The target is an IrrE N-terminal-like domain-containing protein from a Gammaproteobacteria bacterium.

Target sequence: MSFYLQVPDLVEYCRTELKIPDTTLISIEYEDLSDEGVKGWAIDSAEDGEYDIEIDRNLGQEETLMTVCHEMVHVSQMYHGKEIDEEEAVEKEKILLDGFNQFQAYQYELNV

Starting nanobody, numbered sequentially along the chain: EVQLVESGGGLVQAGGSLRLSCVASGIDISSNSMAWYRQPPGNERDWVATILKVLTLYADSVKGRFTVSRDNAKNTLYLQMNSLEPEDTATYYCWDLYNSIWGQGTLVTVSS

Co-folded model of the target and the binder:
Amino acid sequence: MSFYLQVPDLVEYCRTELKIPDTTLISIEYEDLSDEGVKGWAIDSAEDGEYDIEIDRNLGQEETLMTVCHEMVHVSQMYHGKEIDEEEAVEKEKILLDGFNQFQAYQYELNV
Amino acid sequence: EVQLVESGGGLVQAGGSLRLSCVASGIDISSNSMAWYRQPPGNERDWVATILKVLTLYADSVKGRFTVSRDNAKNTLYLQMNSLEPEDTATYYCWDLYNSIWGQGTLVTVSS
């Protein structure tokens, strides 16, 4: 089953934690980035309040979700007018994903 | 500017209890997800617990023994640690997810 189905919920979790309002447009695309040497990147779109995230479609499940978290940190940095800080993104990506996975497990237990 | 200051650590016998405090300034702790982490001697920092707006999540190793709470009037995060074990020996840090800010840590030593 496609783990890409988790990505919208992960994006919403990251918005809450990183204070990115739901009125900010975030587009996620899956592209072959193997020749670019990156797992993903975030781009400040030419339109105000819009951001594009590209994720390497060759990544496995965990690395895809981790890279989404990583790029969401960069969206938050850009949204809040901060300098891009790769160290912050690396620091937060695992914490965000682990928190998301535990939050999803908690919600599942409540519904079962 | 955001600052987090932990306190309440010390030496305690196995089976004992401690309450750690994390006093925040420059931030309203009710607005952010806050967490406790710990770093055992010679090891990496481990997640202990996270407090969100509506729920608190705990690592399996501390469930039922540790409780996180907030006192919004004092802008303070607490970690109540009961039934302490030697494996709980660590420096304990509070952490503000959004600001990516750590406190200085407070050492807890649990003797057998």
């Amino acid at each position: 089953m496609s783990f890409y189905l988790q990505v919208p919920d992960l994006v919403e979790y990251c918005r809450t934690e990183l204070k990115i309002p739901d009125t900010t447009l975030i587009s996620i695309e899956y592209e072959d980035l193997s020749d670019e040497g990156v797992k993903g990147w975030a781009i400040d779109s030419a339109e105000d309040g819009e951001y594009d995230i590209e994720i390497d479609r060759n990544l496995g499940q965990e690395e895809t979700l981790m890279t989404v978290c990583h790029e969401m940190v960069h969206v938050s940095q850009m949204y809040h007018g901060k300098e891009i800080d790769e160290e912050e993104a690396v620091e937060k990506e695992k914490i965000l994903l682990d928190g998301f996975n535990q939050f999803q497990a908690y919600q599942y237990e409540l519904n079962v | 500017e955001v600052q987090l200051v932990e306190s309440g650590g010390g030496l305690v016998q196995a089976g004992g209890s401690l309450r750690l405090s994390c006093v925040a300034s420059g931030i309203d702790i009710s607005s952010n997800s806050m967490a406790w982490y710990r770093q055992p001697p010679g090891n990496e920092r481990d997640w202990v617990a996270t407090i969100l707006k509506v729920l608190t999540l705990y690592a399996d190793s501390v469930k039922g023994r540790f409780t996180v709470s907030r006192d919004n009037a004092k802008n303070t995060l607490y970690l109540q640690m009961n039934s302490l074990e030697p494996e709980d020996t660590a420096t304990y840090y509070c952490w503000d997810l959004y600001n990516s800010i750590w406190g200085q840590g407070t050492l807890v030593t649990v003797s057998s």

Every structure and binding outcome here came from computation, and none was measured.

The first variant was S33A + Y98F + S100D. Binder S33 in CDR1 had hydrogen-bonded to target E17. In CDR3, Y98 had rested against target L18, K19 and H80, hydrogen-bonding to H80 and, through its backbone, to K92, while S100 had bonded to target E91. The predicted grip stayed about as it was, so the starting design remained the current lead. A33 only grazed E17, F98 kept its place without the H80 bond, and D100 sat near the like charges of E88 and E91. The lost bonds were probably dispensable, though the changes may have offset one another.

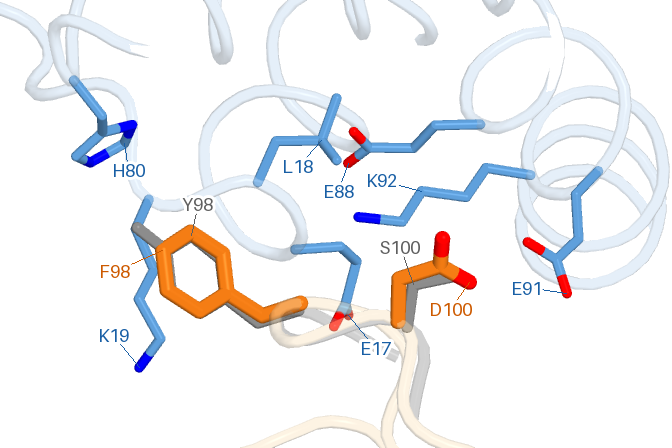
Y98F and S100D, with old side chains in gray, new ones in orange, and target residues including L18, H80, E88 and E91 in blue. The close-ups each come from a single predicted structure, whose polar contacts are dashed; the description keeps to bonds found in a majority of the models.

L57I + Y58T + L97R was scored next. In CDR2, binder L57 had leaned on target Q102, which Y58 only brushed. Binder L97 had lain against target E17 and L96, with a backbone bond to K92. Predicted binding was judged far worse, and the variant could not be placed reliably on the target. Arginine may have been too polar for the partly greasy site of L97, but the CDR2 changes could also have contributed.

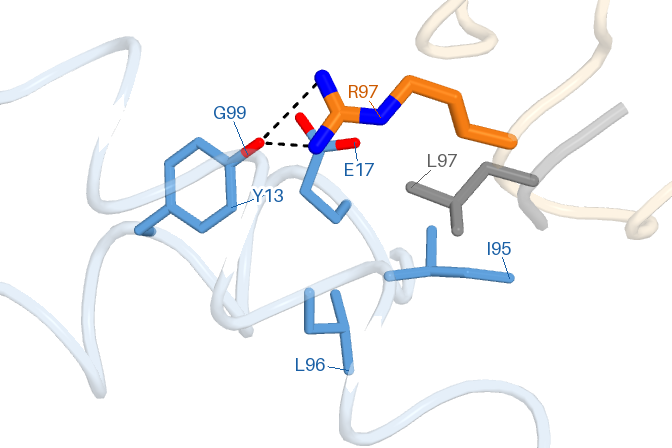
L97R near target E17, I95 and L96.

L55V + L97G + Y98I changed binder L55, which had touched target F103 and Y106, along with the CDR3 pair that covered target E17, L18, K19, H80 and L96. It appeared to impair modelled binding severely, and no trustworthy complex emerged. Glycine removes a side chain and isoleucine cannot match a ring's broad face, so lost CDR3 packing was a plausible cause.

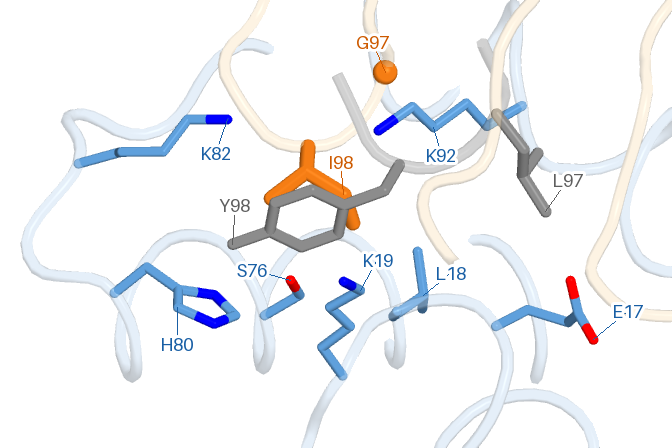
Y98I and L97G near target E17, L18, H80 and K92.

The binder was then altered by Y58R + Y98S, replacing a tyrosine at the fringe of target Q102 and the one against target L18, K19 and H80. Its predicted grip loosened greatly, and its position became uncertain. Serine is too small to cover that surface, which suggested a need for a ring at binder position 98, although R58 was not tested alone.

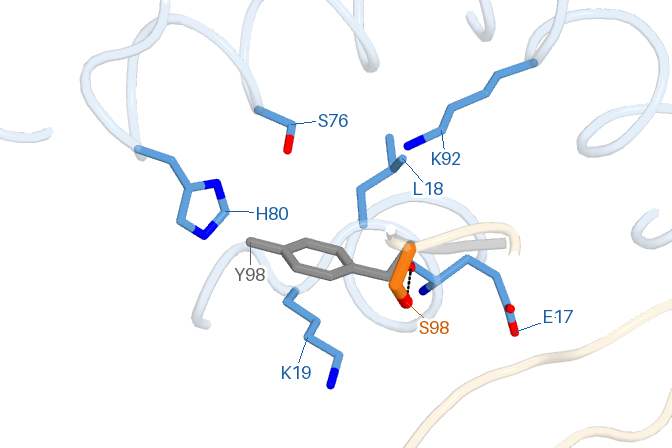
Y98S near target L18, K19 and H80.

L97F + Y98F replaced the binder leucine beside target E17 and L96 and the tyrosine bonded to target H80. Predicted binding was judged better, and this became the current lead. F97 kept the leucine's contacts and also reached target L18, K92 and I95, while F98 gave up only the H80 bond. Binder framework residues Y37 and W102 lost their contacts with target I95 and E91. The larger ring at 97 probably filled the space between target helices more fully, though neither change was isolated.

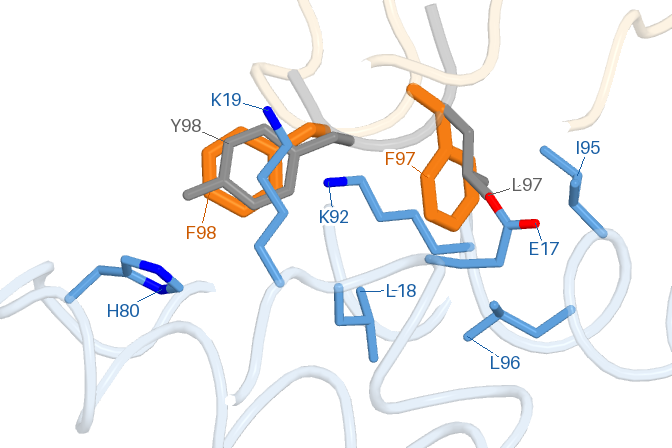
Y98F and L97F among target L18, H80, K92, I95 and L96.

W95Y + S100H followed. In the current lead, binder W95 had lain against target E91, K92 and I95, and S100 had hydrogen-bonded to K92. The pair appeared to have little effect on predicted binding and was not kept. Y95 touched only I95, while H100 spread across E88, E91 and K92, perhaps making up for the smaller ring.

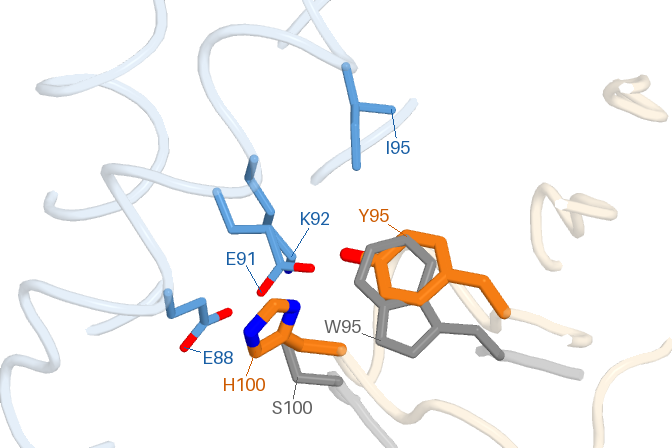
S100H and W95Y near target E88, E91, K92 and I95.

The binder was next altered by S33R + W95D + S100K, replacing the serines bonded to target E17 and K92 and the tryptophan against target I95. Its predicted grip loosened. R33 formed a salt bridge with E17 and a bond to the target's T16 backbone, but D95 made no lasting contact and K100 scarcely reached E91. Binder Y37 and W47 gained contacts, while L55, L57 and F97 lost some. Trading a large ring for a small charge beside hydrophobic I95 may have cost more than the salt bridge returned.

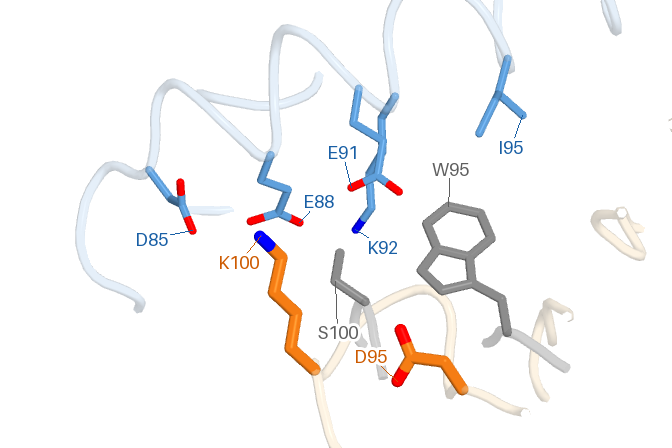
S100K and W95D near target E88, E91, K92 and I95.

S33W + F97L changed the binder serine bonded to target E17 and the ring touching target E17, L18, K92, I95 and L96. Predicted binding was judged far worse than the current lead's, with no dependable placement. Leucine had been tolerated at 97 in the starting design, so crowding by the rigid W33 was a reasonable suspect, on top of the lost ring.

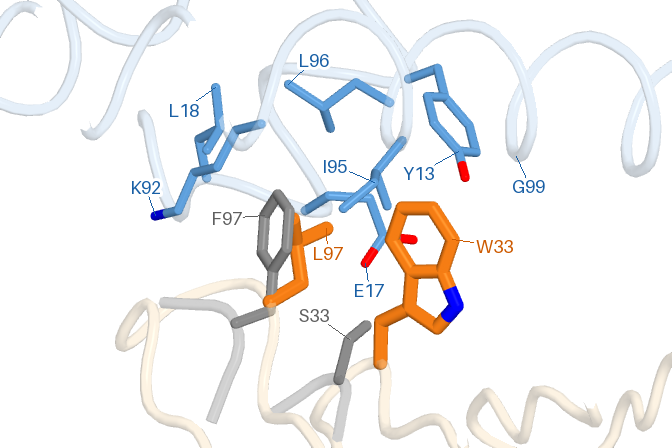
F97L and S33W near target Y13, E17, I95 and L96.

In S31T + K53L + L55G, binder S31 had barely met target K19, K53 had skimmed target T16, and L55 had rested on target F103 and Y106. The combination appeared to improve modelled binding and became the current lead. T31 made a backbone bond to K19, and L53 settled against T16 and E17 with a backbone bond to E17. G55 hardly touched the target, but binder L52 now met E17, and V54 lay against target Y13 and bonded to it through the backbone. Glycine's flexibility may have let CDR2 reseat, though the credit could not be divided.

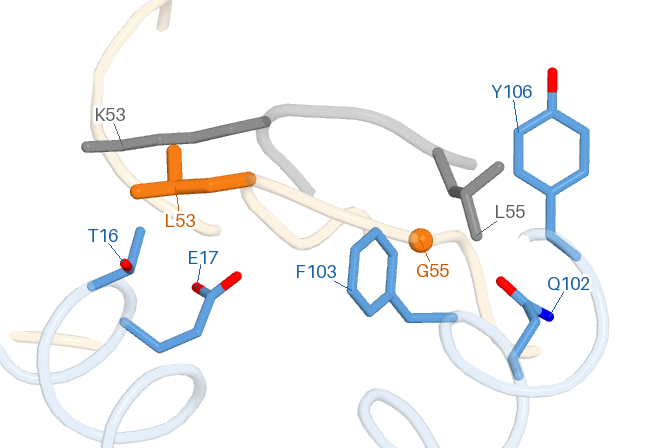
K53L and L55G near target T16, E17, F103 and Y106.

The binder was altered by L53Y alone, at the leucine lying against target T16 and E17. Its predicted grip loosened. Y53 kept the T16 contact and the backbone bond but no longer nestled against E17, and neighboring binder V54 lost its hold on target Y13 and E17. The bulkier ring probably displaced the loop.

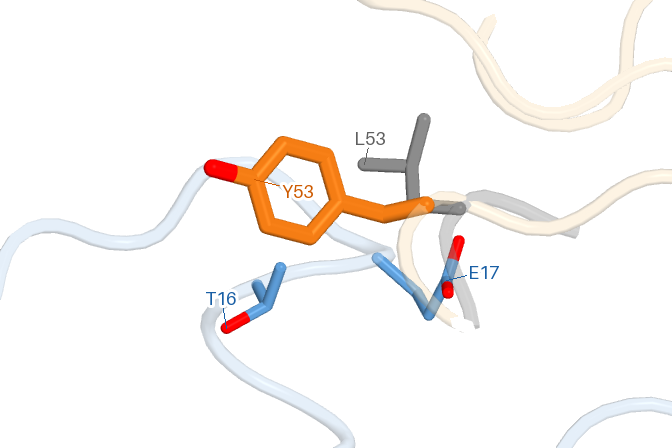
L53Y beside target T16 and E17.

F97Y added a hydroxyl to the binder ring set among target E17, L18, K92, I95 and L96. Its predicted binding was judged far worse. Y97 hydrogen-bonded to the K92 backbone but lost E17, L18 and L96, and binder F98 and S100 lost their bonds to K92. The site apparently had no room for a polar tip, forcing the ring to shift and disturbing the rest of CDR3.

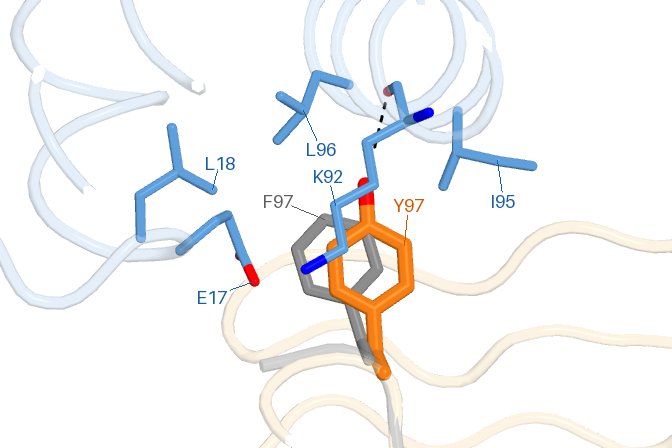
F97Y among target E17, L18, K92, I95 and L96.

L52I + V54T + S100D came next. Binder L52 had touched target E17, V54 had lain against target Y13 and F103 with backbone bonds to Y13 and E17, and S100 had bonded to target K92. The variant appeared to impair predicted binding greatly. I52 only grazed Y13 and E17, T54 kept just F103, binder L53 lost its backbone bond, and D100 approached the like charge of target E91. Since D100 had featured in a neutral variant, the unseating of CDR2 seemed the likelier cause.

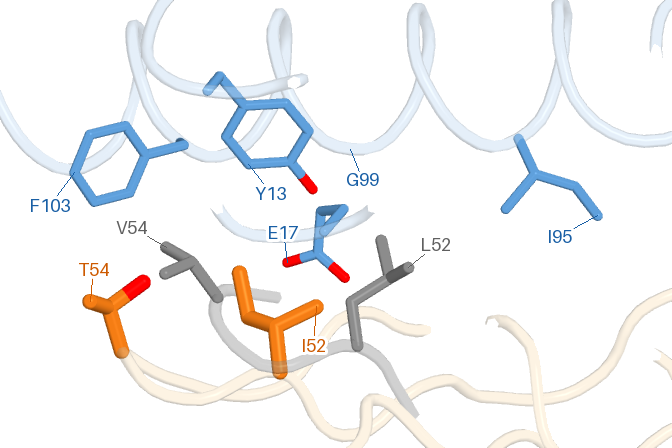
V54T and L52I near target Y13, E17 and F103.

The binder was altered by S100N, again at the serine bonded to target K92. Its predicted grip stayed about as it was, and the change was not kept. N100 exchanged that bond for a contact with target E88, suggesting that this position did not depend on any particular hydrogen bond.

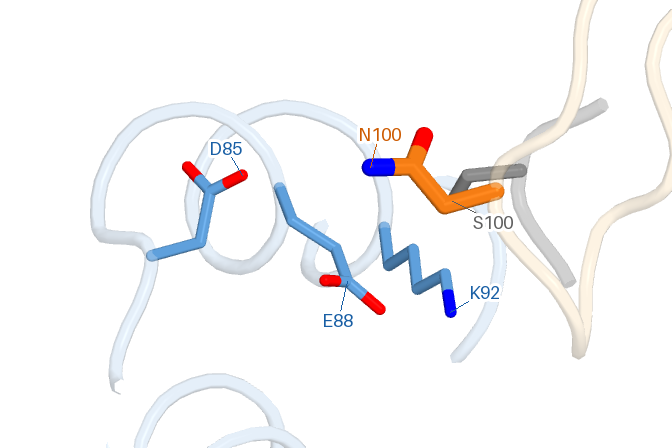
S100N near target D85, E88 and K92.

V54L lengthened the binder side chain lying against target Y13 and F103. Predicted binding was judged roughly equivalent, so valine stayed. L54 preserved those contacts and the backbone bonds to Y13 and E17, and also reached target T16. Either aliphatic residue seemed adequate for this aromatic surface.

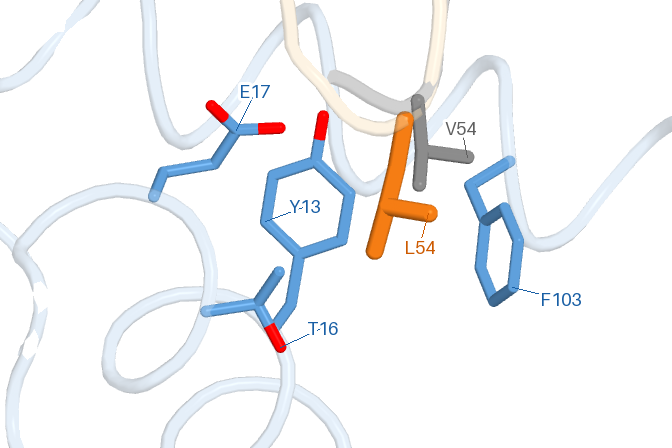
V54L near target Y13, T16, E17 and F103.

L53K + F98Y restored starting residues where the binder's leucine had met target T16 and E17 and its phenylalanine had met target L18, K19 and H80. This appeared to impair modelled binding. K53 added a bond to the T16 backbone and Y98 regained the H80 bond, but binder T31 lost its bond to K19 and V54 left target Y13. The added bonds apparently did not repay the disturbance nearby, and either change could have been responsible.

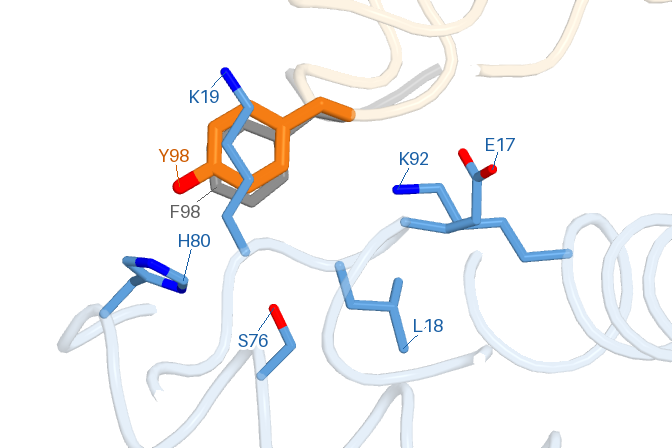
F98Y near target L18, K19, H80 and K92.

The binder was altered by L52Y, at a CDR2 leucine that had touched only target E17. Its predicted grip tightened, and the variant became the current lead. Y52 lay along target I95, G99 and Q102 and hydrogen-bonded to the backbone of I95 and G99. Binder V54 shifted toward target Q102 and Y106, losing its Y13 bond, and L53 lost its T16 contact and E17 bond. Because G99 has no side chain, it probably left an opening where a ring could lie flat and a hydroxyl could reach the helix backbone.

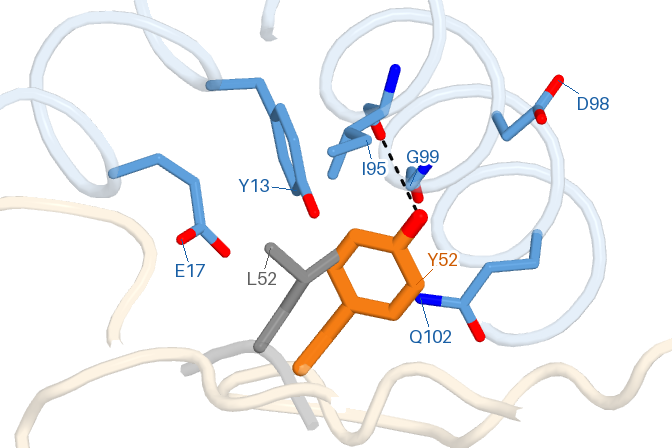
L52Y near target E17, I95, G99 and Q102.

N32Y + Y52K + L57Q changed binder N32, which had barely reached target K19, the tyrosine lying over target G99, and L57, which had rested on target D98 and Q102. Predicted binding was judged far worse. Y32 gained contact with K19, but K52 left the helix to bond with target Y13, Q57 kept only Q102, and binder V54 lost its Q102 bond. Losing the ring at 52 was the likeliest explanation, though it was not isolated.

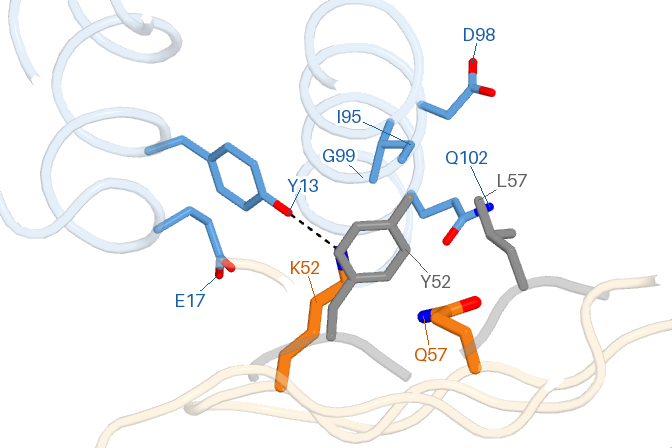
Y52K and L57Q near target Y13, D98, G99 and Q102.

G55N gave a side chain to the binder glycine that had only brushed target Q102. It appeared to have little effect on predicted binding and was not kept. N55 hydrogen-bonded to target Y13, Q102 and the G99 backbone and touched F103, while binder L53 recovered its earlier contacts. However, binder Y52 and V54 lost contacts with Q102, and V54 left Y106, so the gains and losses probably cancelled.

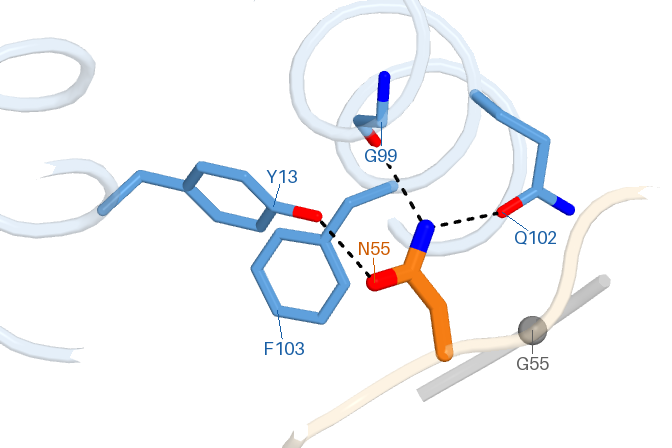
G55N near target Y13, G99, Q102 and F103.

The best design overall carried S31T + L52Y + K53L + L55G + L97F + Y98F. It was predicted to bind far better than the start, with a confidently modelled interface.

Final sequence: EVQLVESGGGLVQAGGSLRLSCVASGIDISTNSMAWYRQPPGNERDWVATIYLVGTLYADSVKGRFTVSRDNAKNTLYLQMNSLEPEDTATYYCWDFFNSIWGQGTLVTVSS

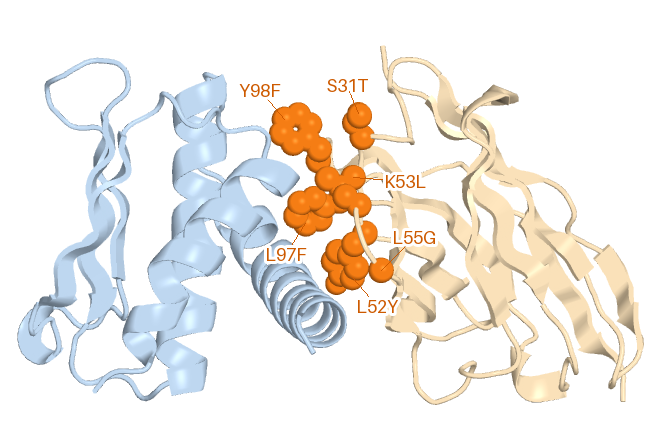
The final complex, with the target in pale blue, the binder in pale orange, and side chains that differ from the start as orange spheres.

For this target, the predictions favored well-fitted rings at binder positions 52, 97 and 98. Position 97 did best with phenylalanine among target L18, I95 and L96, where an added hydroxyl was very costly. Position 52 did best with tyrosine, whose hydroxyl could reach the target backbone around G99. Position 98 was best served by phenylalanine against target L18, K19 and H80, and variants without a ring there fared badly.

Around these, the predictions favored leucine at binder 53 beside target E17, valine or leucine at 54 against target F103, and an aromatic residue at 95 against target I95. The best design also kept a small serine at 33, bonded to target E17, and leucine at 57 against target D98 and Q102. Position 55 accepted glycine or asparagine, and 100 tolerated several polar residues. The changes to avoid were bulky rings at 53 and probably 33, and charged replacements at 52, 95 or 97, although those charges were tested only alongside other changes. Extra hydrogen bonds or a salt bridge did not reliably improve predicted binding when they came at the expense of close packing.